The target is an HTH lacI-type domain-containing protein from Flavobacteriaceae.

Target sequence: MTTLKKISHLTGFSISTISKALNDKHDINVDTKRIIQEFALKTDYRPNKNALALRSSKSSIIAIIVPRINNALYSEMLYDIQKCASKKGYRIMLFQSFEEVATIKHYLEDINDGSVDAAIVLTINKNIENEISLSKRRNLPTVFIQINHEQSNFNIKESCAELFENLLKQIN

Starting minibinder: MSDKEVVEIERVGNALEFTLKNGEVIRAIPNRSDDDPVAVVLQLNENIEIRTYADEDEDGDVTFTIFARLDLSKPDRRRQ

Predicted complex (target, then binder):
Amino acid sequence: MTTLKKISHLTGFSISTISKALNDKHDINVDTKRIIQEFALKTDYRPNKNALALRSSKSSIIAIIVPRINNALYSEMLYDIQKCASKKGYRIMLFQSFEEVATIKHYLEDINDGSVDAAIVLTINKNIENEISLSKRRNLPTVFIQINHEQSNFNIKESCAELFENLLKQIN
Amino acid sequence: MSDKEVVEIERVGNALEFTLKNGEVIRAIPNRSDDDPVAVVLQLNENIEIRTYADEDEDGDVTFTIFARLDLSKPDRRRQ
Repeated sequence: MTTLKKISHLTGFSISTISKALNDKHDINVDTKRIIQEFALKTDYRPNKNALALRSSKSSIIAIIVPRINNALYSEMLYDIQKCASKKGYRIMLFQSFEEVATIKHYLEDINDGSVDAAIVLTINKNIENEISLSKRRNLPTVFIQINHEQSNFNIKESCAELFENLLKQIN
Repeated sequence: MSDKEVVEIERVGNALEFTLKNGEVIRAIPNRSDDDPVAVVLQLNENIEIRTYADEDEDGDVTFTIFARLDLSKPDRRRQ
């Protein structure tokens, strides 16, 4: 059985360099990447096929990050988002942020591995644009829905559903 | 709803195109420098603003981030 440690021993490259090459990262030398990838193929090394497939294809999953599900406004918006997602053939993956920016960032970075096609973040933090710091190396389309939550106004949520449908088109 | 409502969003090459109800097309294109990022800003009505950023990584891959600001607290008070 060929492992990353064995490949490191046989090729002389670090485990980190080998992992980057096998995950097709672009922050290593192209010739080095090719050497490692060719060596792994010749030695029948098989990385986690499901992880590689997720990086290279659509999952049909949308992550939705809400402050909390036990709030009428967020529950109603989640209902509308899920309804739009289902009509487009998407399933949802649900996270609760509790309005903690660090938690939002953590989830967005965790799912930036191809497990979802896009993320939708609900927040009442009007400064989220300035407070969130996302790596430019991410490949996950993300929509932040910033809500001035002074009270529930359900009369405009159908306009928001129409907006969600249009925004979801960017993640196809 | 106004004629500036977004009715279609489409990725065209490295740009994100917003088609408005009146037929106008607004494009979000990648920011290529570390200078102040430029957002495409659309005000659909008094309650909804969309700010769109397009970022290109070192490998030329473009990712879009959208901030949709929903002001649910202030209906249009000029209407009778």

None of these binders has been made or assayed, so all structures and binding effects are predictions.

## Round 1

The changes p.Ile50Pro and p.Ile66Tyr rank far below the starting design, the initial reference, and yield no reliable pose. Binder Ile50 only grazes target Leu163, whereas binder Ile66 pairs its backbone with target Thr142 and Phe144 and packs against Val143, Leu167 and Gln170. Proline may disrupt its strand, or tyrosine may crowd that patch.

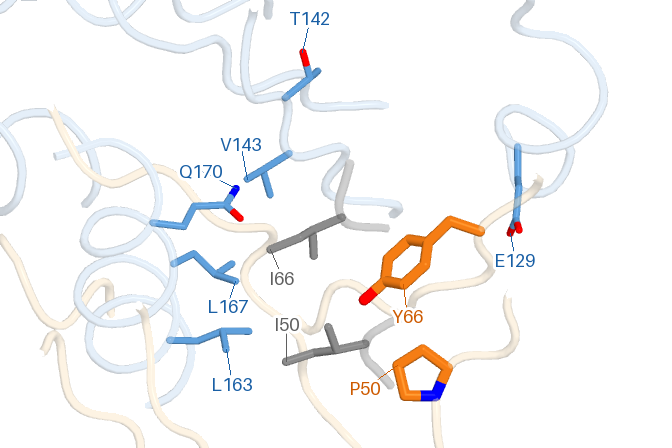
Changes p.Ile66Tyr and p.Ile50Pro near target Val143, Leu163 and Leu167, with old side chains gray, new ones orange and target residues blue. Here and below, any dashes link polar atoms that lie close in one sampled model; the discussion ignores those that don't recur across predictions.

## Round 2

The calculation strongly disfavors p.Glu5Arg, p.Glu8Tyr, p.Asp59Leu and p.Ile66Asp, finding no dependable placement. Binder Glu5 lies near the like-charged target Glu162, while binder Glu8 and Asp59 make little or no contact. Any relief of repulsion could be outweighed by burying the binder's Asp66 beside the hydrophobic target Val143 and Leu167.

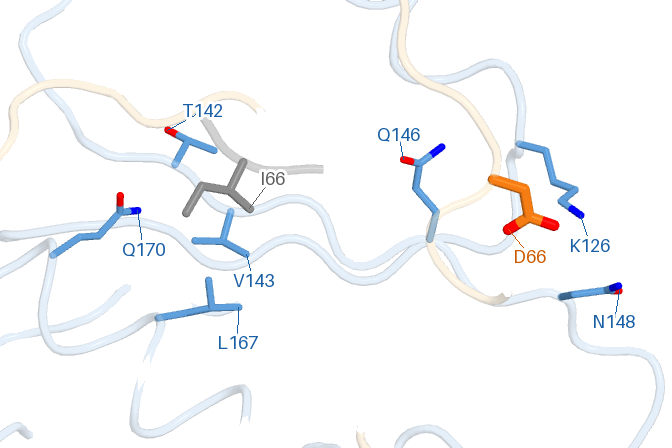
Change p.Ile66Asp overlaid near target Thr142, Val143, Leu167 and Gln170.

## Round 3

With p.Leu44Tyr alone, the design is expected to be a much weaker binder. Binder Leu44 just brushes target Leu163, and the variant has no trustworthy pose. So marginal a contact does not explain the loss, though the ring may fit poorly in these surroundings.

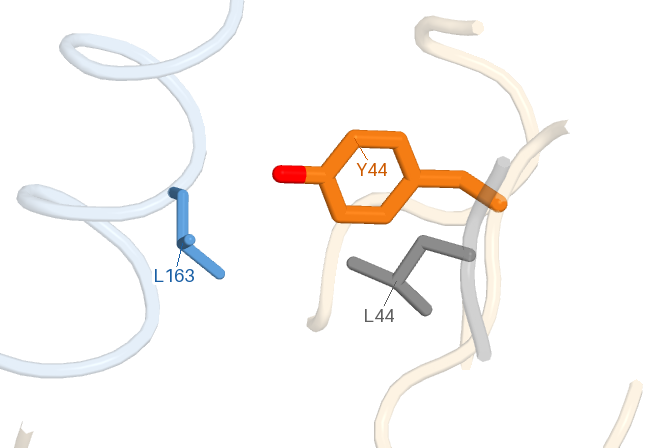
Change p.Leu44Tyr overlaid near target Leu163.

## Round 4

Together, p.Ile48Met, p.Asp55Leu, p.Ile66Met and p.Leu72Tyr score far below the reference. Binder Ile48 and Asp55 scarcely reach the target, but Ile66 sits in the paired strand, and binder Leu72 rests against target Leu73, Ile147 and Ile156. The variant cannot be placed confidently, perhaps because methionine or tyrosine mismatches these packing sites.

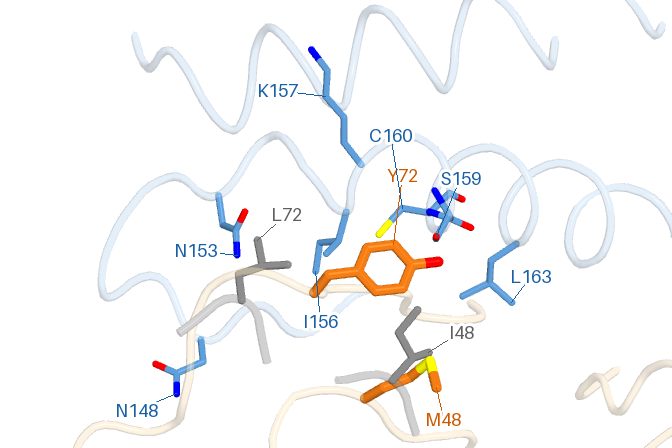
Changes p.Leu72Tyr and p.Ile48Met overlaid near target Asn148, Ile156 and Leu163.

## Round 5

The pair p.Leu16Gln and p.Phe64His is expected to reduce affinity. Binder Leu16 packs on target Gln170, whereas its replacement only skims target Glu38. Binder His64 retains the backbone bond to target Thr142, but the pose shifts, bringing binder Val6 against target Phe13. Losing hydrophobic side chains plausibly loosens the original arrangement.

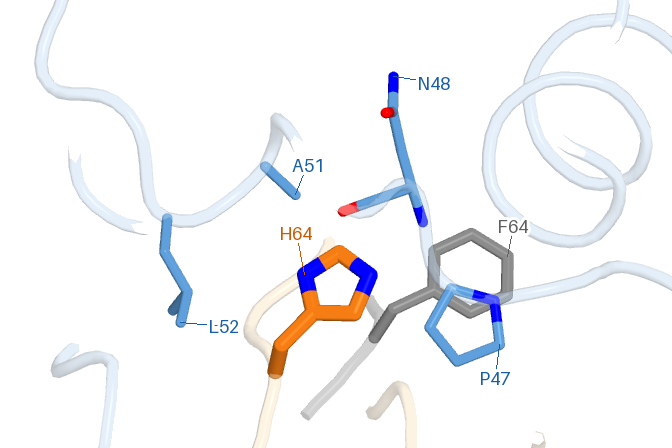
Change p.Phe64His in the new pose, with target Pro47, Asn48, Ala51 and Leu52.

## Round 6

A variant carrying p.Asn47Thr, p.Asp55Glu, p.Phe67Ile and p.Leu72Lys ranks much lower, with its placement unresolved. Binder Asn47 and Asp55 are peripheral, but Phe67 covers target Ile128, Glu129, Ile132, Phe144 and Gln146. Isoleucine probably covers less of this surface, and lysine brings a charge to the nonpolar site of binder Leu72.

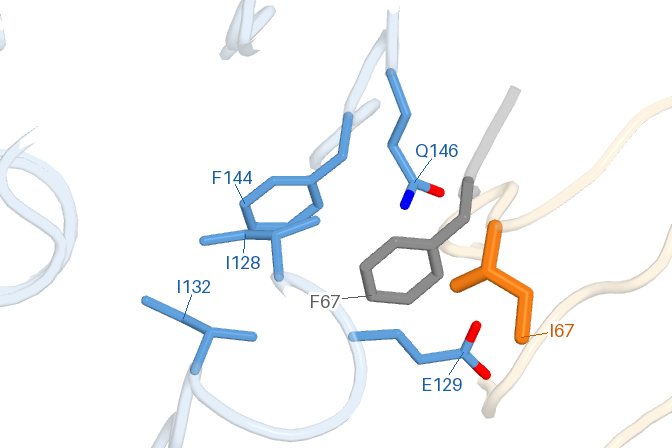
Change p.Phe67Ile overlaid near target Ile128, Ile132 and Phe144.

## Round 7

Combining p.Glu8Asn and p.Ile9Gln is expected to reduce affinity sharply, and no credible pose emerges. In the reference, binder Glu8 barely reaches target Lys169, and binder Ile9 lies against target Asn166. Lost packing against this target helix may contribute, although the changes are not separated.

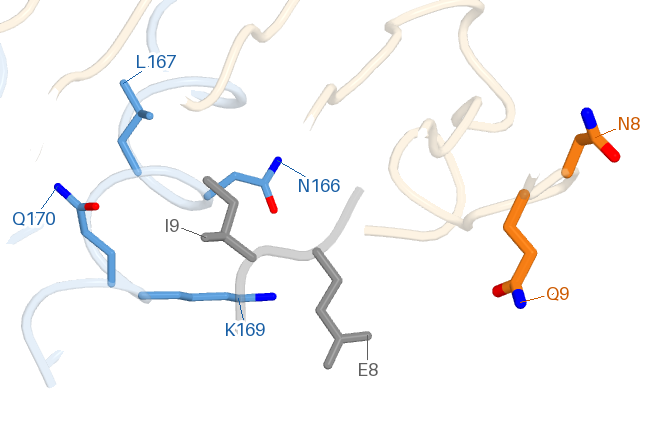
Changes p.Ile9Gln and p.Glu8Asn overlaid near target Asn166 and Lys169.

## Round 8

The calculation favors p.Ala68Val with p.Arg69Gln, and this design becomes the reference. Binder Val68 keeps alanine's backbone bonds to target Phe144 and Gln146 and its contact with Leu163, and adds packing on target Ile145. Binder Gln69 gives up arginine's salt bridge to target Glu129 and only grazes Gln146, while binder Ile66 loses contact with target Gln170. Valine's strand preference and extra packing may outweigh these losses.

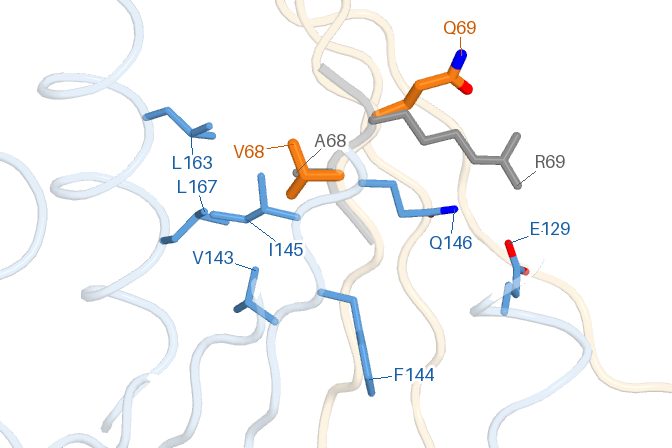
Changes p.Ala68Val and p.Arg69Gln with target Glu129, Ile145, Gln146 and Leu163.

## Round 9

A much weaker binder is expected from p.Arg11Trp plus p.Phe67Tyr, which leave the pose uncertain. Binder Arg11 lightly touches target Lys169, Gln170 and Asn172, and binder Phe67 packs on target Ile128, Glu129 and Phe144. The added hydroxyl may be hard to accommodate, or the bulky tryptophan may interfere.

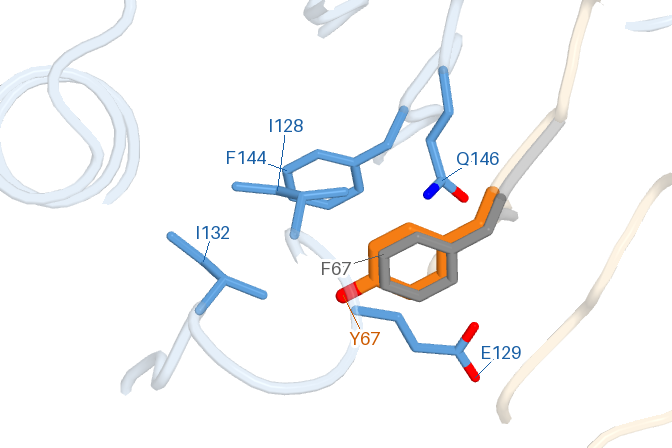
Change p.Phe67Tyr overlaid near target Ile128, Glu129 and Phe144.

## Round 10

The changes p.Arg51Tyr and p.Phe67Glu are heavily disfavored by the calculation and give no settled pose. Tyrosine cannot reproduce the salt bridge from binder Arg51 to target Glu129. Glutamate replaces the binder's aromatic packing with a negative charge near that same acid, so repulsion is a plausible additional cost.

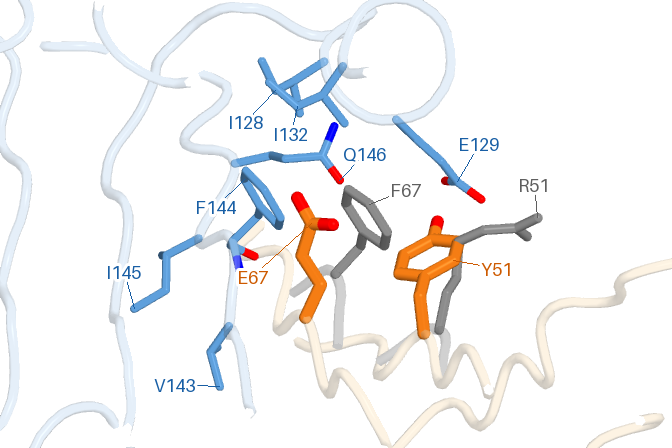
Changes p.Phe67Glu and p.Arg51Tyr overlaid near target Ile128, Glu129 and Phe144.

## Round 11

With p.Ile9Leu, p.Arg11Leu, p.Ile48Val and p.Glu58Arg, the design scores far below the reference. Binder residue 9 moves from target Asn166 to Gln170, which binder Leu16 no longer contacts. Binder Leu11 loses arginine's faint contacts, while Val48 still packs on target Leu163. Reversing the charge of binder Glu58 removes a salt bridge to target Arg137, which may compound the altered packing.

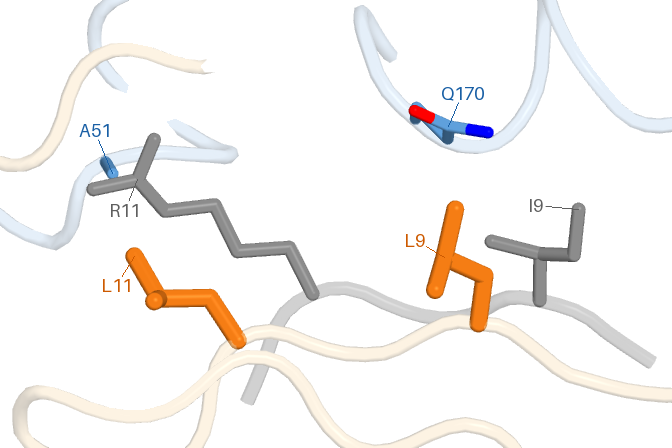
Changes p.Ile9Leu and p.Arg11Leu in the new pose, with target Ala51 and Gln170.

## Round 12

The set p.Val38Glu, p.Asn45Ser, p.Ile50Leu and p.Ile66Thr ranks higher and is carried forward as the reference. Binder Thr66 preserves the backbone pairing and trades packing on target Val143 and Leu167 for a hydrogen bond to Gln170. Unlike tyrosine, aspartate or methionine, threonine shares isoleucine's compact, β-branched shape, which may suit this site.

Binder Leu50 grazes target Leu167 instead of Leu163, and binder Leu44 now packs on target Leu163. Binder Glu38 and Ser45 make no lasting contact. No single change can be credited.

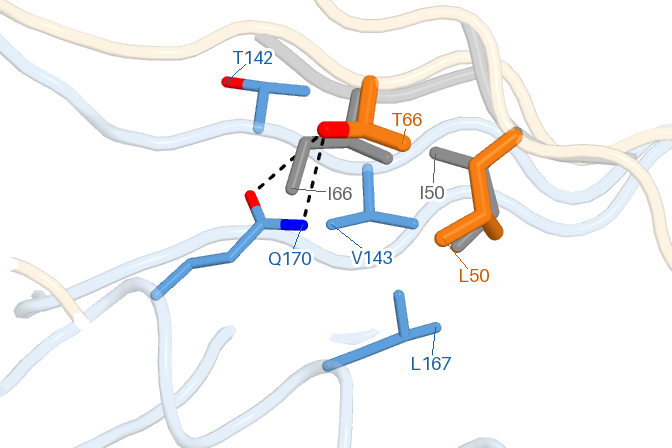
Changes p.Ile66Thr and p.Ile50Leu with target Thr142, Val143, Leu167 and Gln170.

## Round 13

Introducing p.Ser45Pro and p.Gln69Lys is expected to reduce affinity greatly, and no reliable pose results. In the current reference, binder Gln69 packs against and hydrogen-bonds to target Gln146, an interaction lysine may not preserve. Binder Ser45 has no stable target contact, but proline could distort its strand.

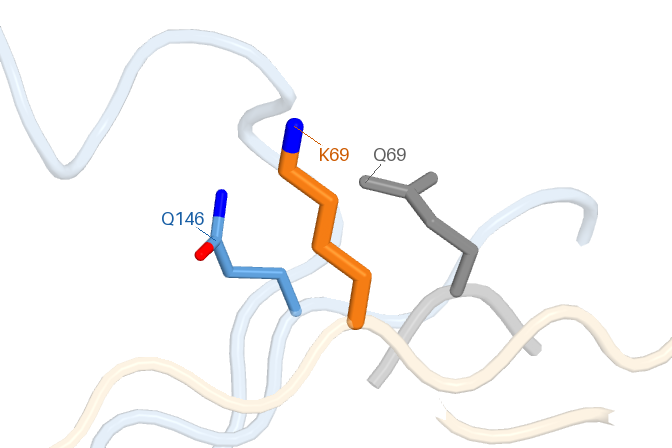
Change p.Gln69Lys beside target Gln146.

## Round 14

On its own, p.Thr65Glu ranks far lower and leaves the binder without a dependable placement. Binder Thr65 packs on target Phe144 from within the paired strand. A longer, charged side chain with less strand preference probably suits this site poorly.

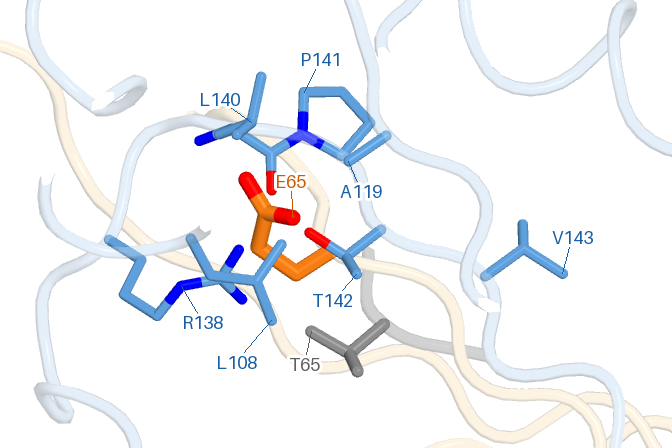
Change p.Thr65Glu overlaid near target Arg138, Leu140 and Thr142.

## Round 15

Applied to the current reference, p.Leu44Tyr scores above it and is retained. Binder Tyr44 keeps leucine's packing on target Leu163 and adds hydrogen bonds to Asn166 and the backbone of Glu162. Elsewhere, binder Leu70 loses packing on target Ile145, and binder Leu72 loses its contacts with target Asn148 and His149.

The same change is strongly disfavored in round 3, where binder Leu44 hardly reaches the target. The changes adopted since then may position the ring to use its hydroxyl.

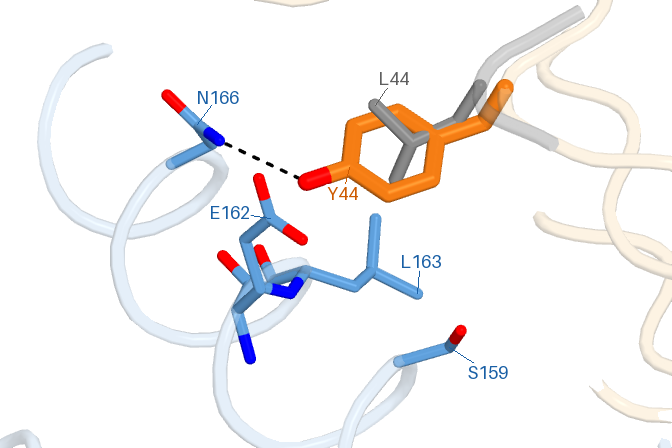
Change p.Leu44Tyr with target Glu162, Leu163 and Asn166.

## The resulting design

The best design combines p.Val38Glu, p.Leu44Tyr, p.Asn45Ser, p.Ile50Leu, p.Ile66Thr, p.Ala68Val and p.Arg69Gln. It ranks far above the start, with a confidently predicted interface.

Final minibinder: MSDKEVVEIERVGNALEFTLKNGEVIRAIPNRSDDDPEAVVLQYSENIELRTYADEDEDGDVTFTTFVQLDLSKPDRRRQ

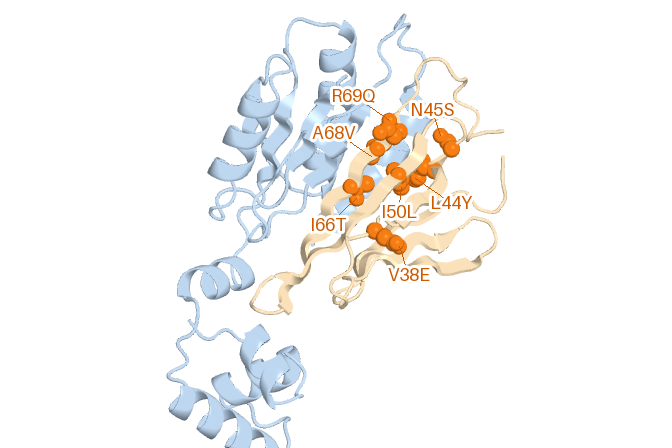
The final complex, with the target pale blue, the binder pale orange and changed side chains as orange spheres.

## What the target wants

The predictions favor a binder strand whose residues 64, 66, 68 and 70 pair with the target backbone from Thr142 to Asn148. Compact, β-branched side chains suit binder positions 65, 66 and 68. The best design keeps Phe67 over target Ile128, Ile132 and Phe144, and Leu72 against target Leu73, Ile147 and Ile156.

Around this core, binder Arg51 and Tyr53 engage target Glu129, while binder Ile9, Leu16 and Ile48 meet target Asn166, Gln170 and Leu163, respectively. Binder Asp76, Arg78 and Arg79 add polar contacts with target Ser159, Glu162 and Glu158. Tyrosine at binder position 44 is favored only in the later background, where it packs and forms hydrogen bonds.

The calculations argue against glutamate at binder position 65. Less directly, because these changes occur only in combinations, they also disfavor strand prolines, replacements for binder Phe67 or Leu72, and long, bulky or charged side chains at binder position 66.